An antibody Fv against a putative pterin-4-alpha-carbinolamine dehydratase

A methionine, the first residue of the target chain, marks one edge of this binding site, which continues across polar loops to a largely hydrophobic helical surface. The target is a putative pterin-4-alpha-carbinolamine dehydratase from Chloroflexota. All structures and effects on binding described here are computed rather than measured.

Target sequence: MTSVPLTDVEIASALNDLPGWERDGDALTRTVTFDAYLAGAAFASAVGVLAEGLGHHPDLYIGYKKVTVRFNTHDAGGKITAKDVAAARAVNALRVSQANSELTSTRIPRTIGPRLSDLLC

Starting Fv: VH: EVQLVESGGGLVQPGGSLKLSCAASGFTFSDHRMHWVRQASGKGLEWVGRIESKYNGYATAYAASMRGRLTISRDDSKNTAFLQMNSLKSDDTAMYYCVIDAGVPLDQWGQGTLVTVSS VL: DIVMTQSPLSLSVTPGEPASISCRSSQSSLYPPLSGLLEWYLQKPGQSPQPLIYLVSDRASGVPDRFSGSGSGTDFTLKIIRVEAEDAGTYYCMQRGPFSNTFGQGTRLEIK

A model of the two together, with the target as the first chain:
């Protein structure tokens, strides 16, 4: 619990259990690539919805067929805390279309569509 | 050491009002989303509402059954969260807990303060 | 608001035997990315609740590895491989949403 900054040793240990994540200075980052731009946009939107449930929000960088998710804790002077580690685990647990697959211009789940329309518009 | 101490409970008549407090210590209170959860005697836990940290604009959210009667607020300079309850009904009788959110899970719970709504 | 339904509502288990508690969400639904924000809490007699599991399957700090969580979508399970006396209490699942959170009704675990 708490926004106490993690030590370098604690961060390294946490990263062992966070496949795809790496330390970028005082942040945890993960970059995911996609076969289509829309897959990246859908993933970024799903991360945003997840972040709202967590109450902890990343920076999202939507590039051409890639998305970078970046967590740090502003309350802790922009450092990495246990909140960032938990958020990264939550992103890895997402059950949306995988990178390189099931992208959704043909298969947007009905339950995402109406709510995304409400949030994005 | 993290501590959460609720206070302000007591006996109140139906239709009355009560303001509960949650005094926090041992952590940076302003950094955390805070929740209120209640439990009637012999019953289950019921989520009441939450208030965001300052970095999320102190936004509040409430269980559907609670909207319009409850207001959650906080004073970060006093490390205190509040639950204002109005138009109290007998089925509001419960132990009220304040809870610190770690992002996940709901990490630290206070001991609770008892609210009894009875004529 | 989501409805969370637990089953069974009560069970009595001999020490050393397994226990299993299920939790079903009414939310299949508008917020699929949030389905993984599923948590389990234990309230021991006379105590405040304490976290057990978050993110469906991750153990909270200090929780022994005999506790495990699983599930996806709307169906989730908490298992205790070998129940011990100190496991007595009421177990609650909770689902986070963007605008509210919902506890299940609770499952009381008694030790024979």
């Amino acid at each position: 619990m708490t926004s106490v900054p993690l030590t370098d040793v604690e961060i390294a240990s946490a990263l062992n259990d966070l496949p795809g994540w790496e330390r970028d200075g005082d942040a945890l980052t993960r970059t995911v690539t996609f076969d289509a731009y829309l897959a990246g946009a859908a993933f970024a939107s799903a991360v945003g919805v997840l972040a709202e449930g967590l109450g902890h929000h990343p920076d999202l960088y939507i590039g051409y067929k890639k998305v970078t998710v970046r967590f740090n804790t502003h309350d802790a002077g922009g450092k990495i805390t246990a909140k960032d580690v938990a958020a990264a685990r939550a992103v890895n647990a997402l059950r949306v279309s995988q990178a390189n697959s099931e992208l959704t211009s043909t298969r947007i789940p009905r339950t995402i569509g109406p709510r995304l329309s409400d949030l994005l518009c | 050491e993290v501590q959460l101490v609720e206070s302000g409970g007591g006996l109140v008549q139906p239709g009355g009002s009560l303001k509960l407090s949650c005094a926090a210590s041992g952590f940076t209170f302003s950094d955390h989303r805070m929740h209120w959860v209640r439990q009637a005697s012999g019953k289950g836990l019921e989520w009441v509402g939450r208030i965001e940290s300052k970095y999320n604009g102190y936004a509040t959210a409430y269980a559907a059954s609670m909207r319009g009667r409850l207001t959650i607020s906080r004073d970060d300079s006093k490390n205190t969260a509040f639950l204002q309850m109005n138009s109290l009904k007998s089925d509001d009788t419960a132990m009220y807990y304040c809870v610190i959110d770690a992002g996940v899970p709901l990490d630290q719970w206070g001991q609770g303060t008892l609210v009894t709504v009875s004529s | 608001d989501i409805v969370m339904t637990q089953s069974p509502l009560s069970l009595s288990v001999t020490p050393g035997e397994p226990a299993s508690i299920s939790c079903r969400s009414s939310q299949s639904s508008l917020y699929p990315p949030l389905s993984g924000l599923l948590e389990w809490y234990l309230q021991k007699p006379g105590q405040s609740p304490q976290p057990l599991i978050y993110l469906v399957s991750d153990r909270a700090s200090g929780v022994p590895d005999r506790f495990s969580g699983s599930g996806s979508g709307t169906d989730f399970t908490l298992k205790i491989i070998r129940v011990e006396a100190e496991d007595a209490g009421t177990y609650y699942c909770m689902q986070r949403g963007p605008f509210s959170n919902t506890f299940g009704q609770g499952t009381r675990l008694e030790i024979k």

Numbering is sequential along each chain. Initially, heavy-chain V2, F27, H32 and I100 gather around the target's M1, while heavy-chain R33 and N56 hydrogen-bond to the target backbone between E52 and G55. Light-chain P33, L34 and L37 cover the helix bearing V49, L50 and L54, and light-chain D58 forms a salt bridge with the target's R89. Each mutant is compared with the incumbent, the best design so far.

The first mutant combines heavy-chain G to F at position 103 with light-chain P to G at 32, Y to N at 54 and L to S at 55. In the model, it appears worse at binding. Heavy-chain G103 only grazes the target's L54, so phenylalanine may lack room, while serine shortens a side chain resting on the target's R89 and A90. No reliable pose emerges to test either idea.

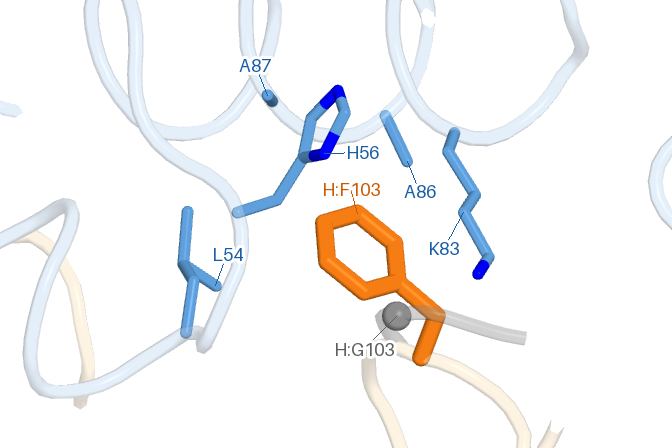
Heavy-chain G to F at 103 near the target's L54, H56 and K83, with the old side chain gray, the new one orange and target residues blue. Only one of the repeated predictions is pictured each time, with dashes for its possible hydrogen bonds; a bond that most other predictions lack is treated as absent in the text.

Introducing light-chain L to F at position 34 and P to S at 98 greatly impairs predicted binding. L34 sits against the target's V49 and L50, whereas P98 merely brushes its E52. A rigid ring may fit poorly in leucine's place, or losing proline may loosen a loop, but the mutant's placement is too uncertain to tell.

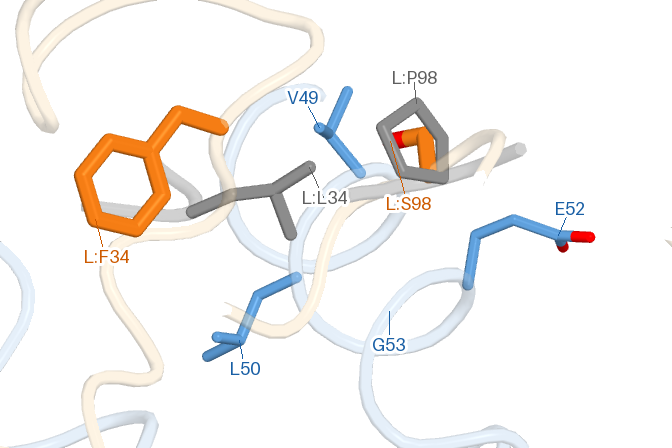
Light-chain L to F at 34 and P to S at 98, overlaid on the earlier pose beside the target's V49, L50 and E52.

With light-chain R to L at position 96, the computed affinity is lower than the incumbent's. Arginine lightly touches the target's G53 and L54. Leucine settles against G53, but light-chain L34 loses its contact with the target's L50. Arginine's length or polar tip may therefore help position the surrounding loops.

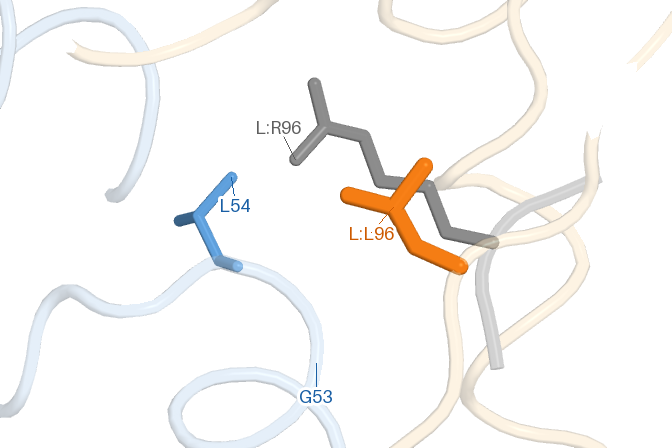
Light-chain R to L at 96 beside the target's G53 and L54.

The binder with heavy-chain D to N at position 31 and light-chain Y to F at 31 roughly matches the incumbent in predicted binding, and is not retained. Asparagine removes a negative charge near the target's D75 and hydrogen-bonds to that residue's backbone, while phenylalanine gains a contact with the target's V49. These seemingly useful contacts leave the lack of improvement unexplained.

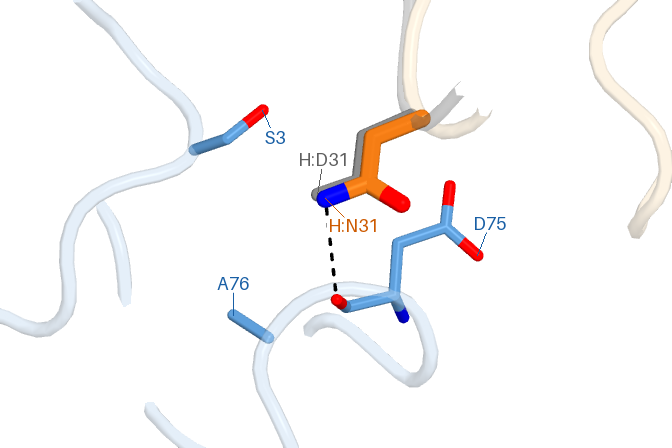
Heavy-chain D to N at 31 near the target's S3, D75 and A76.

Heavy-chain V to L at position 104, with light-chain L to V at 30, P to E at 33 and L to G at 37, appears to leave the modelled binder worse at binding. The pose is unresolved. Light-chain P33 ordinarily meets the target's A46 and V49, and L37 covers its L50, G53 and L54. Adding a charge and deleting a side chain on this nonpolar surface could each be costly.

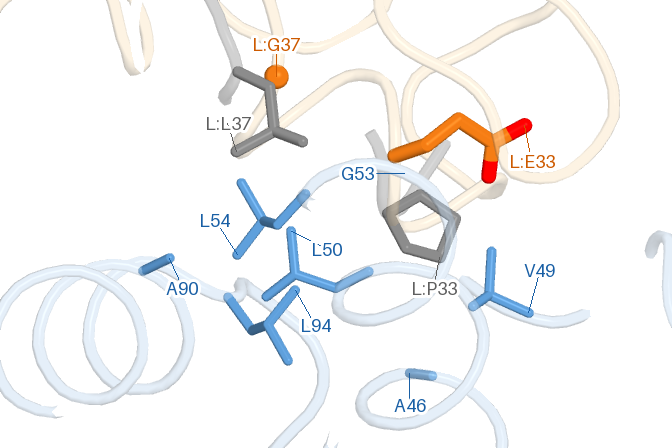
Light-chain P to E at 33 and L to G at 37 near the target's A46, V49, L50 and L54.

Together, light-chain L to Y at position 30, P to G at 32, L to T at 37 and R to Q at 96 severely impair predicted binding, leaving no dependable pose. Positions 30 and 32 have no steady target contact in the incumbent, though they may shape their loop. Threonine is shorter and more polar than L37, and plausibly covers the target's L50 and L54 less well.

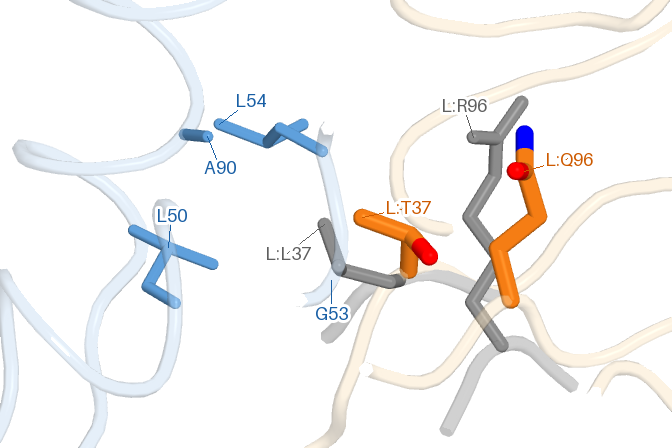
Light-chain L to T at 37 and R to Q at 96, overlaid on the earlier pose near the target's L50, G53 and L54.

For heavy-chain A to Q at position 102 with light-chain L to E at 55, the expected affinity is far below the incumbent's. Heavy-chain A102 just reaches the target's K83, and light-chain L55 lies on its R89 and A90. Glutamate might seem a natural partner for R89, but it sacrifices a nonpolar contact, and glutamine adds bulk. Without a credible pose, neither can be singled out.

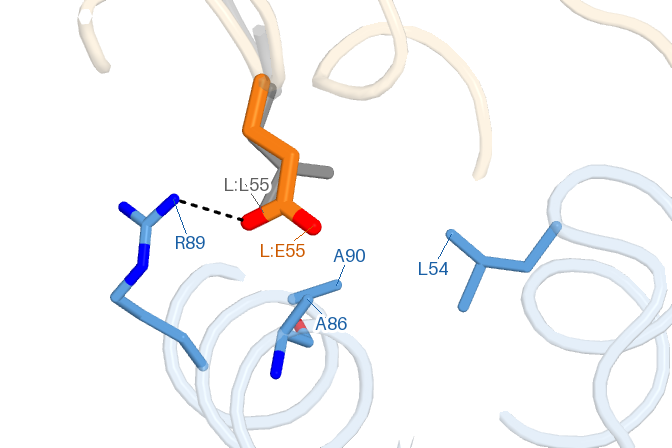
Light-chain L to E at 55 near the target's A86, R89 and A90.

The binder carrying heavy-chain R to S at position 33 and Q to L at 108, plus light-chain L to F at 34 and D to E at 58, is predicted to underperform the incumbent by a wide margin. Serine probably cannot reach the backbone of the target's E52 and G53 as arginine does, and glutamate lengthens the side chain paired with the target's R89. These remain conjectures because the model cannot place the mutant confidently.

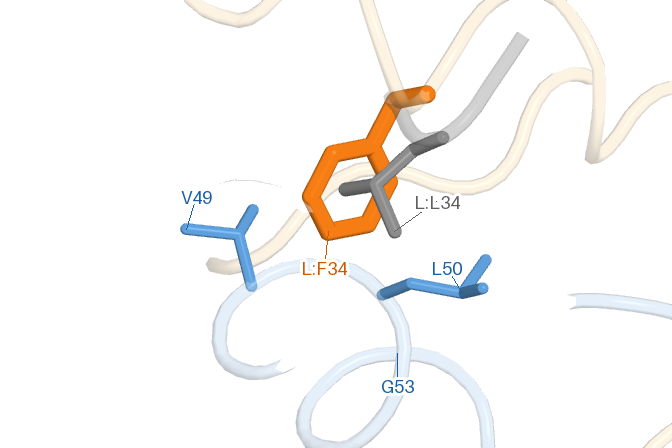
Light-chain L to F at 34 beside the target's V49, L50 and G53.

In the model, heavy-chain R to K at position 33 and S to K at 53, with light-chain S to N at 29 and L to M at 55, appear to leave the binder much worse at binding. No pose is trustworthy. Lysine keeps the charge of heavy-chain R33 but lacks the broad guanidinium group that can bridge neighbouring backbone carbonyls. Methionine is more flexible than light-chain L55 and may sit less snugly on the target's A90.

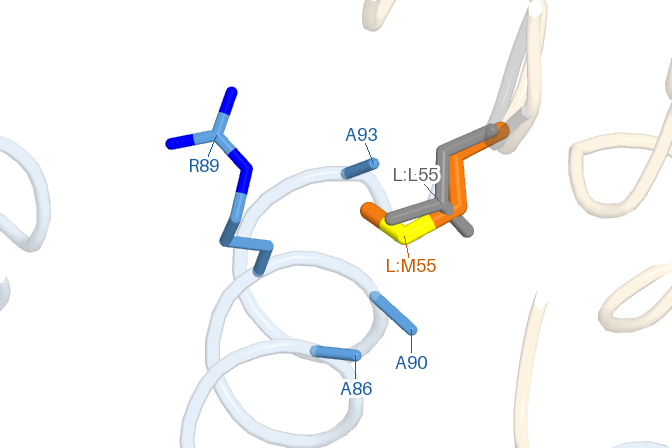
Light-chain L to M at 55, overlaid on the earlier pose near the target's R89, A90 and A93.

When introduced alone, heavy-chain H to E at position 32 improves predicted binding. Histidine rests against the target's M1 and T2, whereas glutamate forms a salt bridge with its K83. Heavy-chain R33 also gains a hydrogen bond to the backbone of the target's L54, although heavy-chain F27 leaves M1. The charge pairing likely outweighs the lost packing, and this mutant becomes the incumbent.

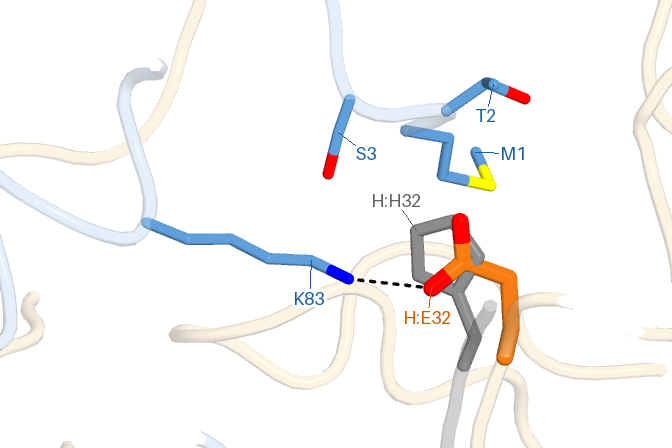
Heavy-chain H to E at 32 among the target's M1, T2, S3 and K83.

With light-chain S to T at position 35 and L to Y at 37, the computed affinity is far lower than the new incumbent's. S35 only skims the target's A93, while L37 lies across its L50, G53 and L54. The mutant has no convincing pose. Since designs with glycine, threonine and tyrosine at 37 all lose, leucine's size and shape may matter, though accompanying substitutions cloud every comparison.

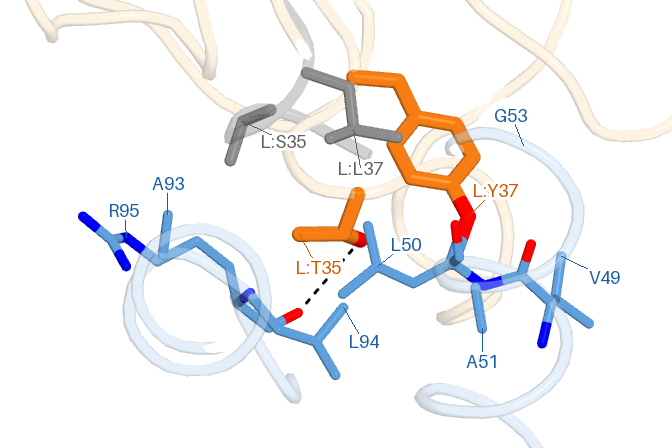
Light-chain S to T at 35 and L to Y at 37 near the target's L50, G53 and A93.

The binder with heavy-chain R to Y at position 33 and Y to F at 55 underperforms the incumbent in predicted binding. Tyrosine hydrogen-bonds to the backbone of the target's G55, replacing arginine's bonds to E52, G53 and L54. Phenylalanine meets the target's H74 instead of D75. The pose shifts, and heavy-chain N56 loses its own bond to G55. New contacts elsewhere apparently fail to compensate for this network.

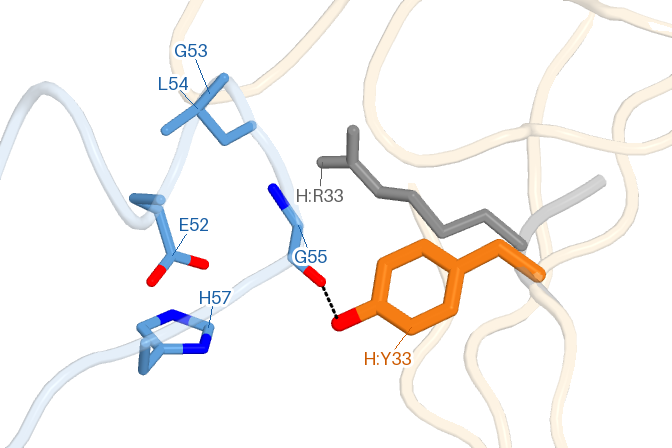
Heavy-chain R to Y at 33 beside the target's E52, G53, L54 and G55.

Heavy-chain D to S at position 31 and S to K at 53 appear to leave the modelled binder better at binding, and both are carried forward. Serine still touches the target's D75 but removes the like-charge clash. Lysine, at a position previously without steady contact, forms a salt bridge with D75 despite approaching the target's K83. Charge matching is the likely benefit, although the two contributions cannot be separated. The earlier loss involving this lysine may thus reflect its companion substitutions.

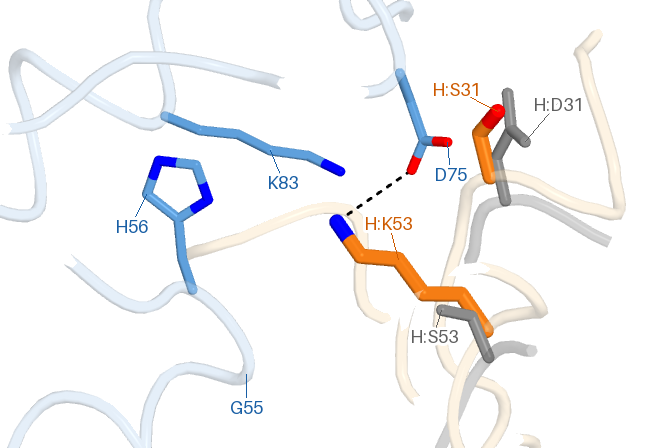
Heavy-chain D to S at 31 and S to K at 53 near the target's D75 and K83.

Introducing heavy-chain N to T at position 56 and light-chain P to R at 33 impairs predicted binding. Threonine gives up asparagine's hydrogen bond to the backbone of the target's G55 and only grazes H57. Proline, which in this incumbent touches the target's S117 and C121, yields to an arginine lying against its A46, L94 and L103. The lost bond or the charge among nonpolar residues could be responsible.

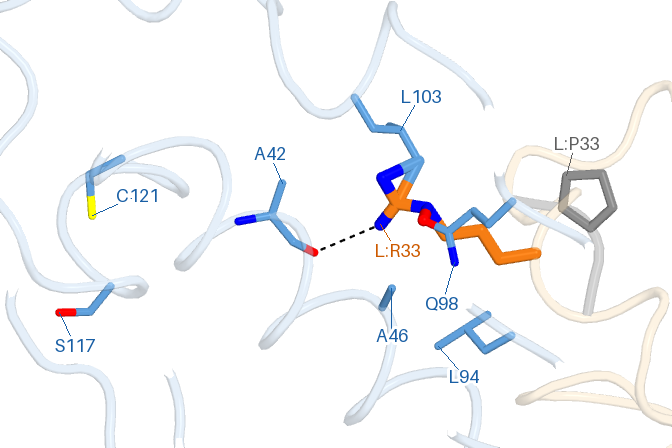
Light-chain P to R at 33 near the target's A46, L94, L103, S117 and C121.

With light-chain S to E at position 29, Y to N at 31, P to A at 33 and G to V at 36, the predicted affinity is higher than the incumbent's, and all four are retained. Glycine hardly reaches the target's A93, but valine nestles among its L50, A90, A93 and L94. As the pose shifts, alanine takes over from light-chain L34 on the target's V49 and L50, and light-chain R96 bonds to the backbone of G53. Asparagine mostly withdraws from V49, and glutamate makes no steady contact. Better hydrophobic filling plausibly explains the gain, though no substitution is isolated.

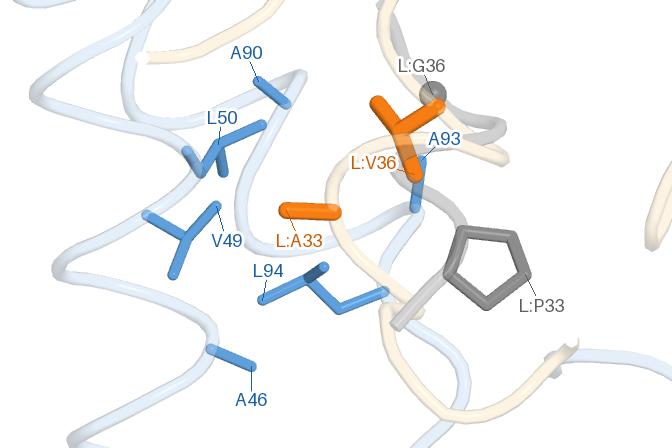
Light-chain P to A at 33 and G to V at 36 near the target's V49, L50, A90, A93 and L94, with the old binder overlaid on the new pose.

This mutant is the best overall, with a confidently modelled interface and far better predicted binding than the starting Fv.

Final Fv: VH: EVQLVESGGGLVQPGGSLKLSCAASGFTFSSERMHWVRQASGKGLEWVGRIEKKYNGYATAYAASMRGRLTISRDDSKNTAFLQMNSLKSDDTAMYYCVIDAGVPLDQWGQGTLVTVSS VL: DIVMTQSPLSLSVTPGEPASISCRSSQSELNPALSVLLEWYLQKPGQSPQPLIYLVSDRASGVPDRFSGSGSGTDFTLKIIRVEAEDAGTYYCMQRGPFSNTFGQGTRLEIK

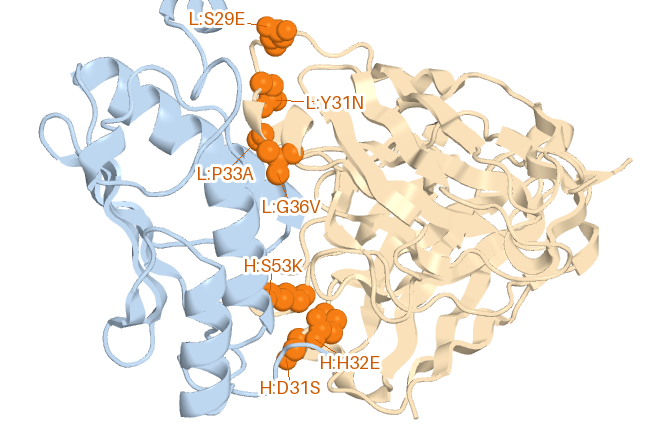
The final complex, with the target pale blue, the binder pale orange and side chains differing from the start as orange spheres.

On the target's polar loops and adjoining helix ends, the predictions favor matched charges and backbone hydrogen bonds. Heavy-chain E32 pairs with K83, the one gain traced to a single substitution, and heavy-chain K53 pairs with D75 beside a neutral S31. Heavy-chain R33 and N56 bind the backbone from E52 to G55, while heavy-chain V2, F27 and I100 supply nonpolar cover for M1.

On the helices, the predictions favor small to medium aliphatic side chains at light-chain A33, V36, L37 and L55 and heavy-chain V104, with light-chain D58 opposite the target's R89 and light-chain R96 at its G53. They disfavor leucine at light-chain 96. More tentatively, since these changes come only in combinations, they argue against a charge at light-chain 33, phenylalanine at light-chain 34, and replacing heavy-chain R33 or N56 or light-chain L37 or L55.